The target is a polyhydroxyalkanoic acid system protein from Candidatus Accumulibacter.

Target sequence: MPQFAMTLALPEFVRQLQPLLAGWVVTPLADGWQLQQAGRGVEIRCQPLPMLQMGALALARLQVTVAFSGGSAEQHAAFMNDFQRHFRRGGG

Starting nanobody, numbered sequentially along the chain: QVQLQESGGGLVQAGGSLRLSCVASGRTDSIDLNVWFRQAPGKERKFVAAIHRERTSYAESVKGRFTISRDNAKNTVHLQMNSLKPEDTAVYYCHSIDPFDDPEYWGKGTQVTVSS

Structure prediction before any mutation:
């Protein structure tokens, strides 16, 4: 079950998540989203973490958990690669 | 991967100025927090200045003398250091954090030496 600590405010996480949701049936949860396709699901949860403090700057942080139900290992890896690409925006 | 390269250090007399640069290469489009740290011989590394998007923050010992800025078009972060004092003598490190809190990206450092 992949787990990430992210330096990102929740509203920005939600905004960046939207393109990833295309093609899924999405059910909001109290602290996340349930994504469903035929034969597989993905649960994404966000919990606040203590802020990152740099002098007077205070930056929001999130614990993000991705849980899979059904699907192949290849499908899980593909989802995680796509997830990371949406948030990292790097060449790799 | 992100690689960071500092430049602009050197020897300067007290009261003088230096401008440090940190050029980022590689996977840089997710980085929106840049930090300068410094480490004097035998001391722990200390926070100097940070820039996140348009917000800046400074250690109390450098406020009014140092200015951090970022040029996103060139993937470069600058530290303008004015009114330098001998206690500013240190290796200055550039540091970047991306949204995933992956292993921190650090430069190799640039030496600043301020003589009295």
């Amino acid at each position: 079950m992949p787990q990430f600590a992210m330096t990102l405010a929740l509203p920005e996480f939600v905004r960046q998540l939207q393109p990833l949701l295309a093609g899924w049936v999405v059910t909001p949860l109290a602290d996340g989203w349930q994504l469903q396709q035929a034969g597989r699901g993905v649960e994404i949860r966000c919990q606040p973490l203590p802020m990152l403090q740099m002098g007077a700057l205070a930056l929001a942080r999130l614990q993000v958990t991705v849980a899979f139900s059904g699907g192949s290992a290849e499908q899980h890896a593909a989802f995680m690669n796509d997830f990371q690409r949406h948030f990292r925006r790097g060449g790799g | 991967q992100v690689q960071l390269q500092e430049s602009g250090g050197g020897l300067v007399q007290a009261g003088g100025s230096l401008r440090l640069s940190c050029v980022a290469s590689g996977r840089t489009d997710s980085i929106d927090l840049n930090v300068w740290f410094r480490q004097a011989p035998g001391k722990e590394r200390k926070f100097v200045a940070a820039i996140h998007r348009e917000r800046t923050s400074y250690a109390e010992s450098v406020k009014g003398r140092f200015t951090i800025s970022r040029d996103n078009a060139k993937n470069t972060v600058h530290l303008q250091m004015n009114s330098l004092k001998p206690e500013d003598t240190a290796v200055y490190y550039c540091h970047s954090i991306d949204p995933f809190d992956d292993p921190e990206y650090w430069g190799k450092g640039t030496q600043v030496t301020v003589s009295s």

All structures and outcomes here are computed predictions, not experimental measurements.

## Variant 1: D29Q

This mutation removes a negative charge from the binder's CDR1. The starting design has no reliable placement on the target, so D29 has no assignable contacts. Is D29Q predicted to weaken the interaction?

No, the modelled interaction is essentially unaffected. The placement remains uncertain, and the starting design stays as the parent sequence.

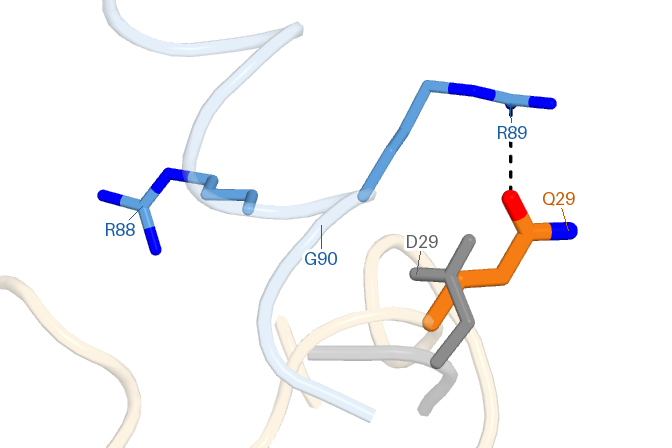
D29Q near target R88, R89 and G90, with the old side chain in gray, the new one in orange and target residues in blue. Only one of the repeated predictions is pictured each time, with dashes for its possible hydrogen bonds; the text follows the consensus of the predictions, so the two can differ.

## Variant 2: I97R

Here a long, positive side chain replaces the binder's hydrophobic I97 in CDR3, whose contacts are likewise unknown. Compared with the parent sequence, does I97R have improved predicted binding?

Yes, predicted binding improves, and the binder now settles into a credible position. R97 only grazes target T7 and L52, too little to explain the gain. I97R is carried forward in the parent sequence.

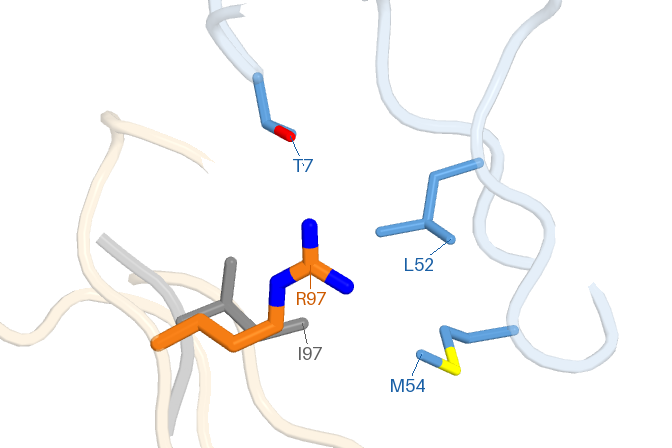
I97R with target T7, L52 and M54.

## Variant 3: S57E+P99M+D101V

In CDR2, binder S57 hydrogen-bonds to the backbone of target M54 and A56 and rests against L57. In CDR3, P99 makes a backbone hydrogen bond with target T7. Binder D101 hydrogen-bonds to target A5 and T7, lies against A5 and M6, and forms a salt bridge with R61. Briefly, what does S57E+P99M+D101V do to predicted binding?

It impairs it. The binder shifts, with E57 retaining only its contact with target L57, M99 lying against F87 and R88, and V101 just brushing A5. Binder H52 gains contact with target T7, but S30, D98 and F100 let go of target R88. The lost polar pairings may be responsible, though no single mutation can be blamed.

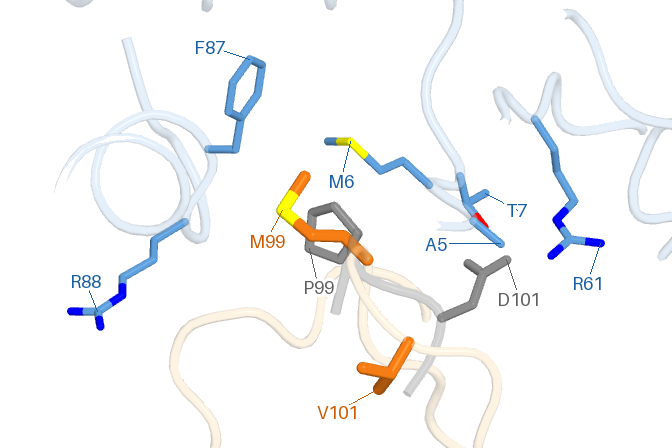
P99M and D101V with target A5, M6, T7, R61, F87 and R88.

## Variant 4: D29Q+L33R+Y58S

Binder L33, in CDR1, sits against target L59, while D29 and CDR2's Y58 make no consistent contact. Is D29Q+L33R+Y58S expected to strengthen the binder's hold?

No, predicted binding gets weaker. R33 lies against target T7 and M54 instead, Q29 skims R88, and S58 stays clear. Binder V35 loses contact with target M54, and D101 loses its backbone bond to A5. A charge among hydrophobic target residues is a plausible cause, but it is not tested alone.

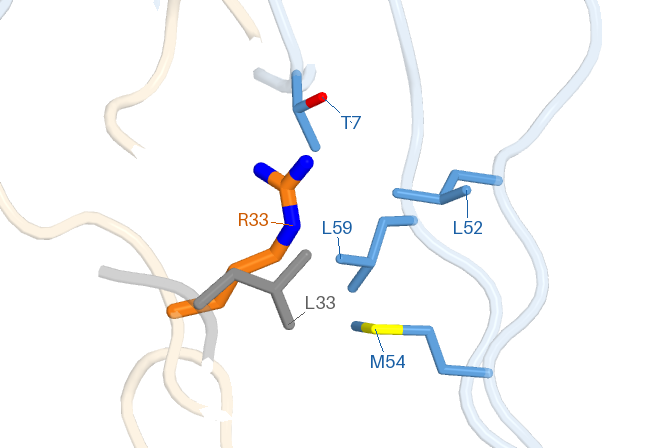
L33R with target T7, L52, M54 and L59.

## Variant 5: P99G+D102G+P103G

These mutations replace two rigid prolines and an aspartate in CDR3 with glycine. Binder P99 shares a backbone hydrogen bond with target T7, while D102 and P103 have no lasting contacts. Does P99G+D102G+P103G improve the modelled fit at the interface?

Yes, predicted binding improves greatly. G99 keeps the bond to target T7, G102 takes over the backbone bond to A5 from binder D101, and G103 touches nothing consistently. D101 leaves target A5 and M6 and forms a salt bridge with R88, while binder L33 gains contact with target L52. The freer loop probably lines up better along the target's strand, though the credit belongs to the set. All three mutations join I97R in the parent sequence.

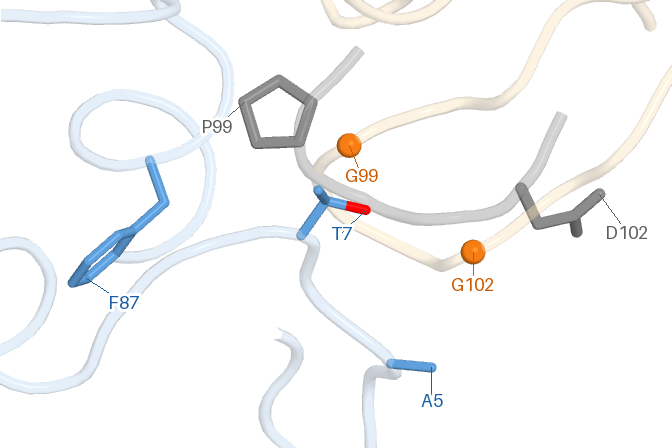
P99G and D102G with target A5, T7 and F87.

## Variant 6: R53N+S57V+D98E

Binder R53, in CDR2, lightly touches target T7, L8 and G91. S57 bonds to the backbone of target M54 and A56, and CDR3's D98 forms a salt bridge with target R88. Can R53N+S57V+D98E be regarded as beneficial for predicted engagement?

No, it is highly detrimental in the model. N53 has no stable contact, and V57 leans on target A56 and L57 without hydrogen bonds. E98 keeps its charge but loses the salt bridge, only grazing target T7. This hints that the acid's length matters, although the other mutations may contribute.

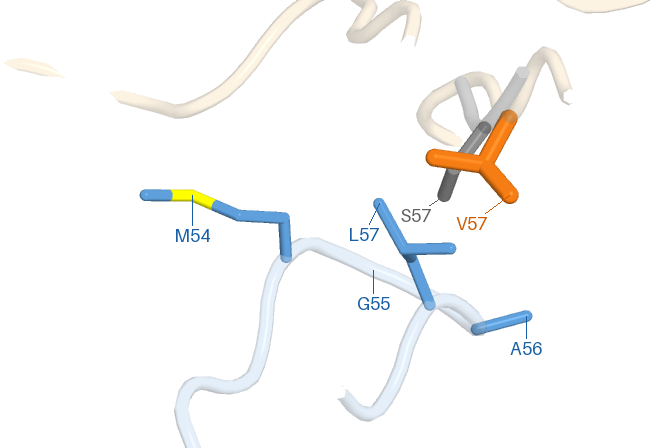
S57V with target M54, G55, A56 and L57.

## Variant 7: H52Y+G99P+G102R

Binder H52, in CDR2, rests on target L59, while G99 and G102 make backbone bonds with target T7 and A5. Is H52Y+G99P+G102R predicted to weaken the interaction?

Yes, the predicted interaction weakens sharply. The binder can no longer be placed reliably, so there are no new contacts to read. Proline at 99 bonded to target T7 in an earlier parent sequence, which makes the added bulk at 102 or 52 at least as plausible a cause.

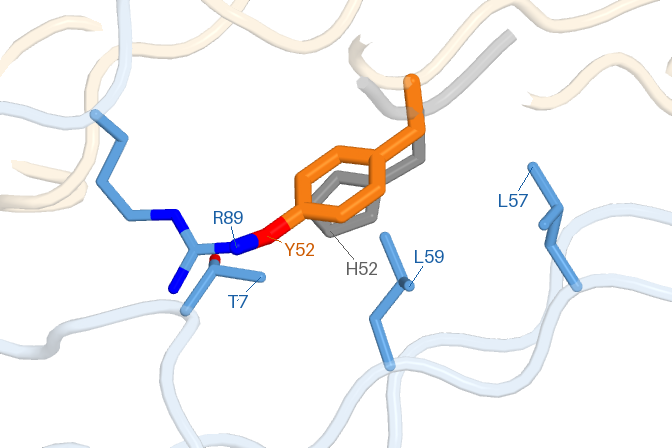
H52Y with target T7, L57, L59 and R89.

## Variant 8: L33D+V35N+A50G

Binder L33 lies against target L52 and L59, while V35 in CDR1 and A50 in CDR2 both meet target M54. Compared with the parent sequence, does L33D+V35N+A50G have improved predicted binding?

No, predicted binding declines steeply. D33 only skims target L52, M54 and L59, N35 still meets M54, and G50 loses contact. Together the mutations strip away nonpolar surface and put polar groups against leucine and methionine, which likely cannot replace the water those groups give up.

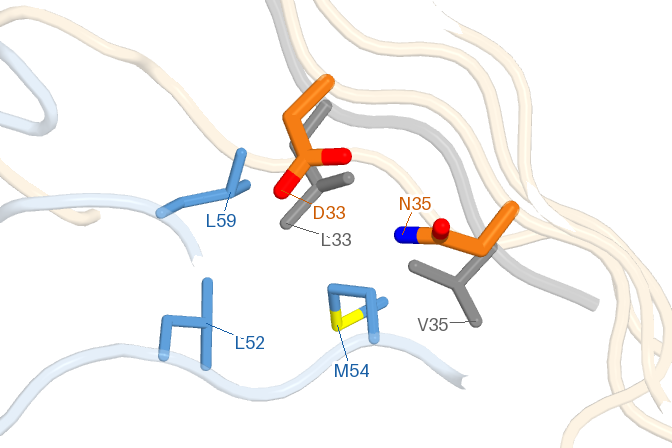
L33D and V35N with target L52, M54 and L59.

## Variant 9: G102K

Binder G102 hydrogen-bonds to target A5, backbone to backbone, and lysine gives this position a long, charged side chain. What does G102K do to predicted binding?

It impairs it severely. The bond to target A5 disappears, K102 just reaches Q84, and the binder shifts. Binder S30 loses its hold on target R88, and new contacts from F47 to target L57 and from H52 to target T7 do not compensate. Glycine's small size or backbone freedom probably permits the pairing with A5, which also fits the result for the variant containing G102R.

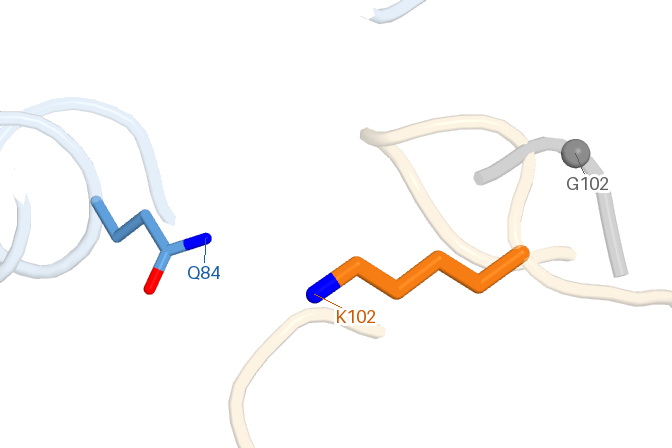
G102K with target Q84, the old binder overlaid on the new pose.

## Variant 10: S30T+S57T+R97K

Binder S30, in CDR1, touches and hydrogen-bonds to target R88, and S57 bonds to the backbone of target M54 and A56. Binder R97 lies against target L52, near the similarly charged R61. Is S30T+S57T+R97K expected to strengthen the binder's hold?

No, predicted binding gets much weaker. T30 touches target R88 without the hydrogen bond, T57 keeps the bond to A56 but not M54, and K97 makes much the same contacts as arginine. Binder D98 also loses its salt bridge, and A50 leaves target M54. Even conservative changes can add up, perhaps here by loosening the grip on R88.

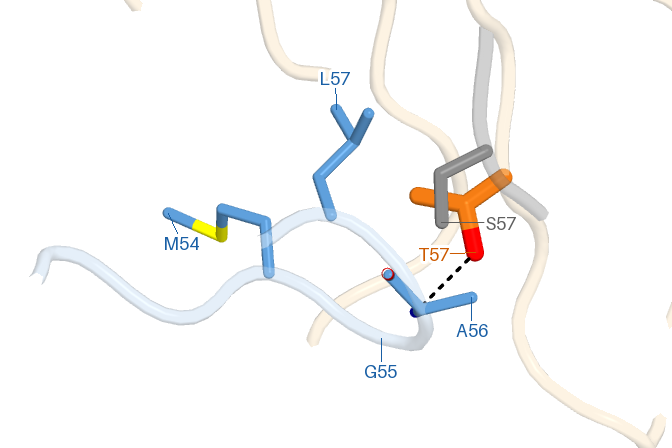
S57T with target M54, G55, A56 and L57.

## Variant 11: S57A

This mutation removes only the hydroxyl from binder S57, the residue that bonds to the backbone of target M54 and A56 and touches L57. Does S57A improve the modelled fit?

No, predicted binding is about unchanged. A57 gives up the hydrogen bonds and nestles against target G55 and L57. Those bonds therefore seem dispensable, and their loss alone is unlikely to explain the earlier results with S57E, S57V or S57T. The parent sequence keeps serine.

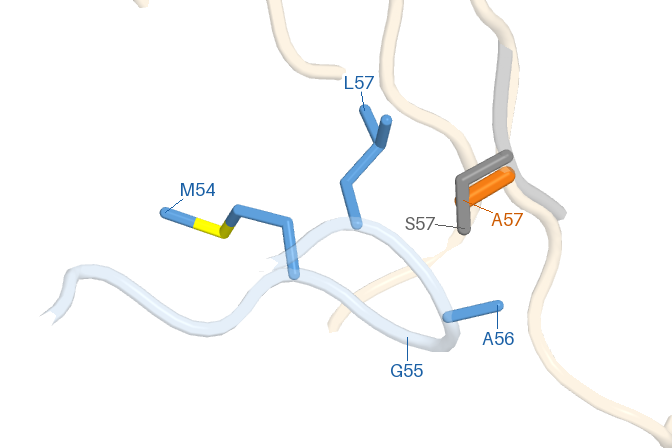
S57A with target M54, G55, A56 and L57.

## Variant 12: R97W+F100V+D101I

Binder F100, in CDR3, fits among target F4 and M6 on a strand and F83, Q84, F87 and R88 on a helix. Binder R97 touches target L52, and D101 forms a salt bridge with R88. Can R97W+F100V+D101I be regarded as beneficial for predicted engagement?

No, it is strongly detrimental in the model. W97 lies against target L52 and R61, V100 reaches only F87, and I101 trades the salt bridge for contact with F4. Binder S30 also releases target R88. Valine is probably too small for the pocket, though its effect cannot be separated from the others.

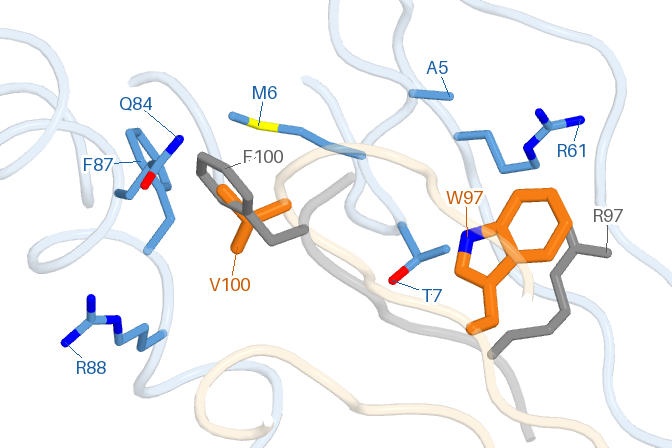
F100V and R97W with target A5, M6, T7, R61, Q84, F87 and R88.

## Variant 13: D98F

An aromatic ring replaces the acid with which binder D98 pairs with target R88. Is D98F predicted to weaken the interaction?

Yes, the predicted interaction is far weaker, and the binder has no dependable position. This single mutation shows that position 98 matters in the model. Losing the salt bridge, accommodating a bulky ring, or both could be the reason.

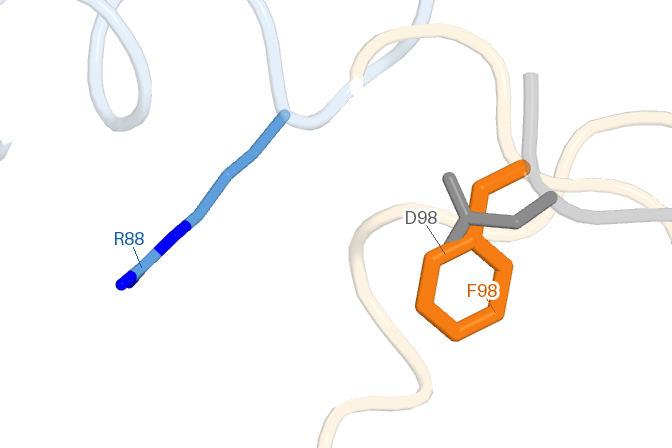
D98F with target R88.

## Variant 14: F100M

Binder F100 occupies the pocket lined by target F4, M6, F83, Q84, F87 and R88, and methionine is a slimmer, more flexible hydrophobic residue. Compared with the parent sequence, does F100M have improved predicted binding?

No, predicted binding declines. M100 keeps most of the pocket contacts and adds a backbone bond to target A5, but misses F83. Binder D98 and D101 lose their salt bridges to target R88. The ring likely both fills the pocket better and holds the neighbouring acids in place.

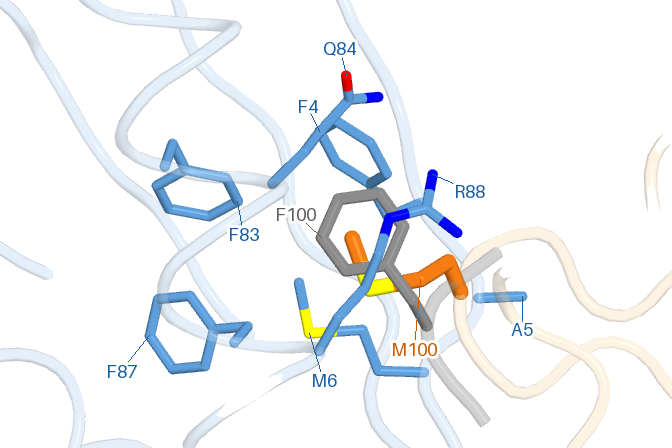
F100M with target F4, A5, M6, F83, Q84, F87 and R88.

## Variant 15: R27I+L33M+R97Q

Binder R27, in CDR1, and R97 sit near positive charges on target R88 and R61, respectively. Binder L33 touches target L52 and L59, and R97 also touches L52. What does R27I+L33M+R97Q do to predicted binding?

It impairs it. I27 grazes target R88, Q97 stays on L52, and M33 spreads across L52, M54, L57 and L59, while binder A50 loses M54. The contacts do not readily explain the decline. Removing like charges and broadening contact evidently do not guarantee a gain.

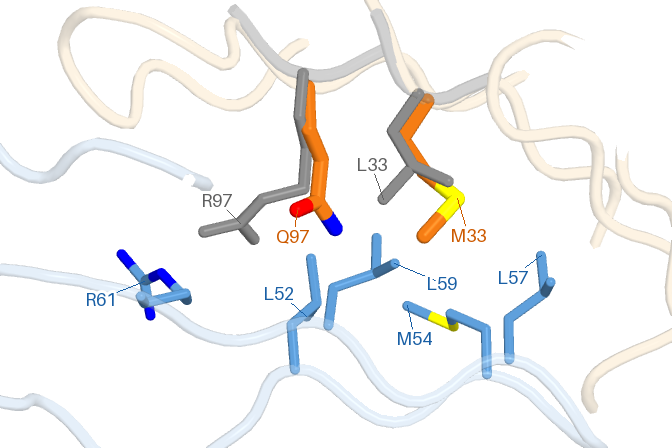
L33M and R97Q with target L52, M54, L57, L59 and R61.

## Variant 16: V35F

Binder V35 shares target M54 with A50 and the framework residues F37 and F47. Is the larger side chain of V35F expected to strengthen the binder's hold?

No, predicted binding gets weaker. F35 still touches target M54, and binder H52 gains contact with target L57. However, binder F37 and A50 lose target M54, and F47 loses G55. The ring probably crowds the space and displaces its neighbours from the target.

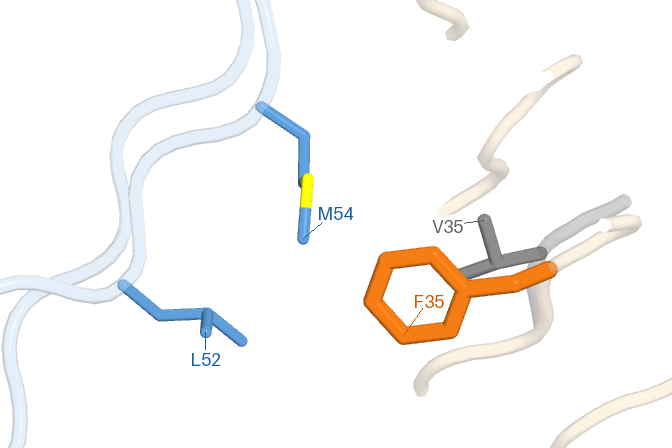
V35F with target L52 and M54.

## Variant 17: D29E+D32L+D98Y

In CDR1, binder D29 brushes target R88 and D32 brushes T7, while D98 in CDR3 forms a salt bridge with R88. Does D29E+D32L+D98Y improve the modelled fit?

No, predicted binding worsens greatly, and the binder's placement becomes uncertain. The result resembles D98F, so an aromatic residue at 98 may be enough to account for it. Little can be concluded about the CDR1 mutations.

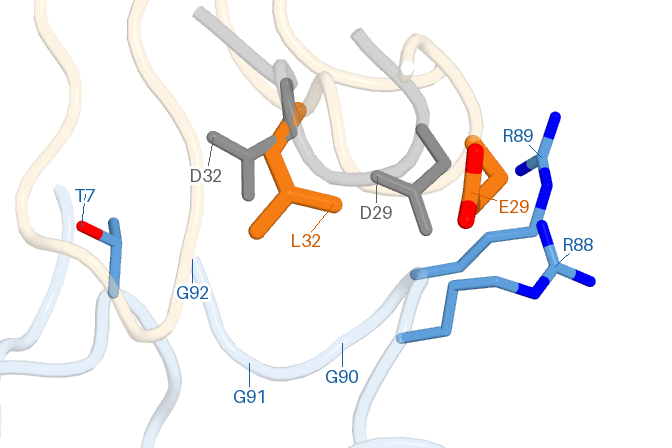
D29E and D32L with target T7, R88, R89, G90, G91 and G92.

## Variant 18: G99R

Binder G99 makes a backbone hydrogen bond with target T7, and this mutation gives it a large, positive side chain. Can G99R be regarded as beneficial for predicted engagement?

No, it is largely inconsequential in the model. R99 preserves the backbone bond, lies against target T7 and hydrogen-bonds to the backbone of F87 and R88. Meanwhile, binder L33 loses target L52 and A50 loses M54, so gains and losses may cancel. Position 99 appears to have room for a side chain, but the parent sequence keeps glycine.

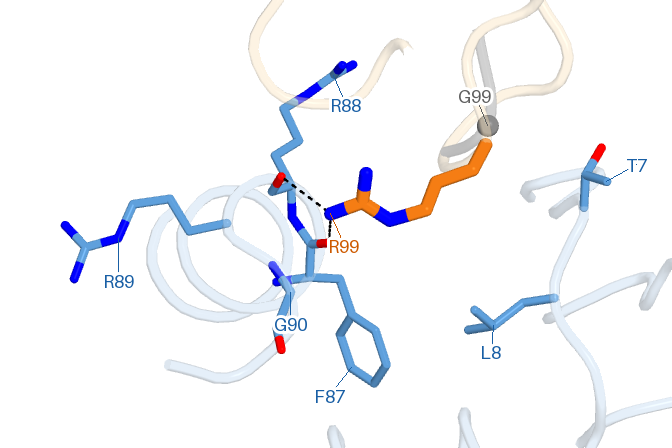
G99R with target T7, L8, F87, R88, R89 and G90.

## Variant 19: S30V+A50L+H52R

Binder S30 hydrogen-bonds to target R88, A50 touches target M54, and H52 rests on target L59. Is S30V+A50L+H52R predicted to weaken the interaction?

Yes, it weakens the modelled interaction. V30 touches target R88 without a hydrogen bond, L50 reaches M54 and L57, and R52 stays on L59 while bonding to the backbone of T7. Elsewhere, binder L33 loses target L52 and R55 loses L57. Crowding at the hydrophobic patch and the missing hydroxyl at 30 could each contribute.

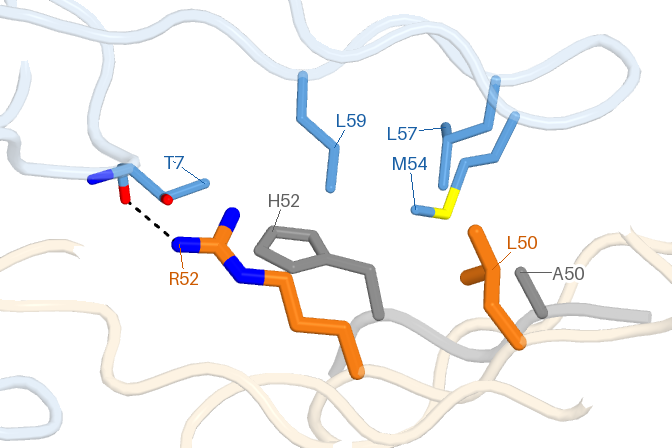
H52R and A50L with target T7, M54, L57 and L59.

## What the predictions favor

The best design overall is I97R+P99G+D102G+P103G. Its predicted binding is far better than that of the start, and its interface is modelled with confidence.

Final sequence: QVQLQESGGGLVQAGGSLRLSCVASGRTDSIDLNVWFRQAPGKERKFVAAIHRERTSYAESVKGRFTISRDNAKNTVHLQMNSLKPEDTAVYYCHSRDGFDGGEYWGKGTQVTVSS

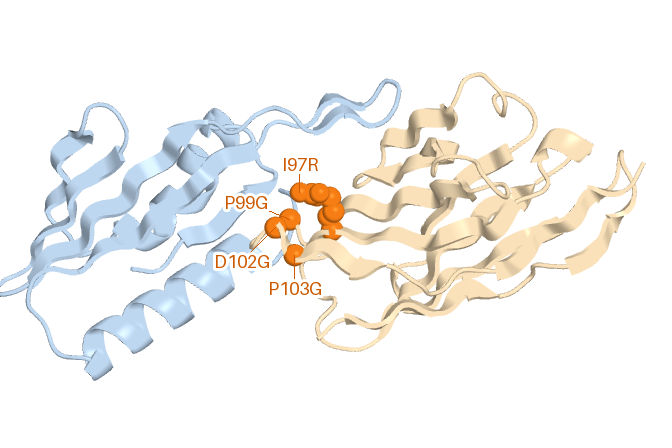
The whole final complex, with the target in pale blue, the binder in pale orange and side chains that differ from the start as orange spheres.

The predictions favor a CDR3 that pairs with the target's strand, through backbone bonds from binder 99 to target T7 and from binder 102 to target A5. Position 99 accepts glycine or arginine, whereas 102 does best with glycine among the residues tried. Between them, binder F100 supplies an aromatic ring for the pocket around target F4, M6, F83 and F87.

Target R88 is best met by short polar side chains: the acids of binder D98 and D101 and the hydroxyl of S30. The hydrophobic patch of target L52, M54, L57 and L59 suits modest nonpolar residues at binder 33, 35 and 50, supported by F37 and F47. Arginine is favored over isoleucine at binder 97 despite nearby target R61, and either serine or alanine serves at binder 57.

The predictions argue against a long side chain at binder 102, an aromatic at 98, a smaller residue at 100 and a bulky ring at 35. With less certainty, since those mutations come in groups, they also discourage placing charged or polar residues against the hydrophobic patch.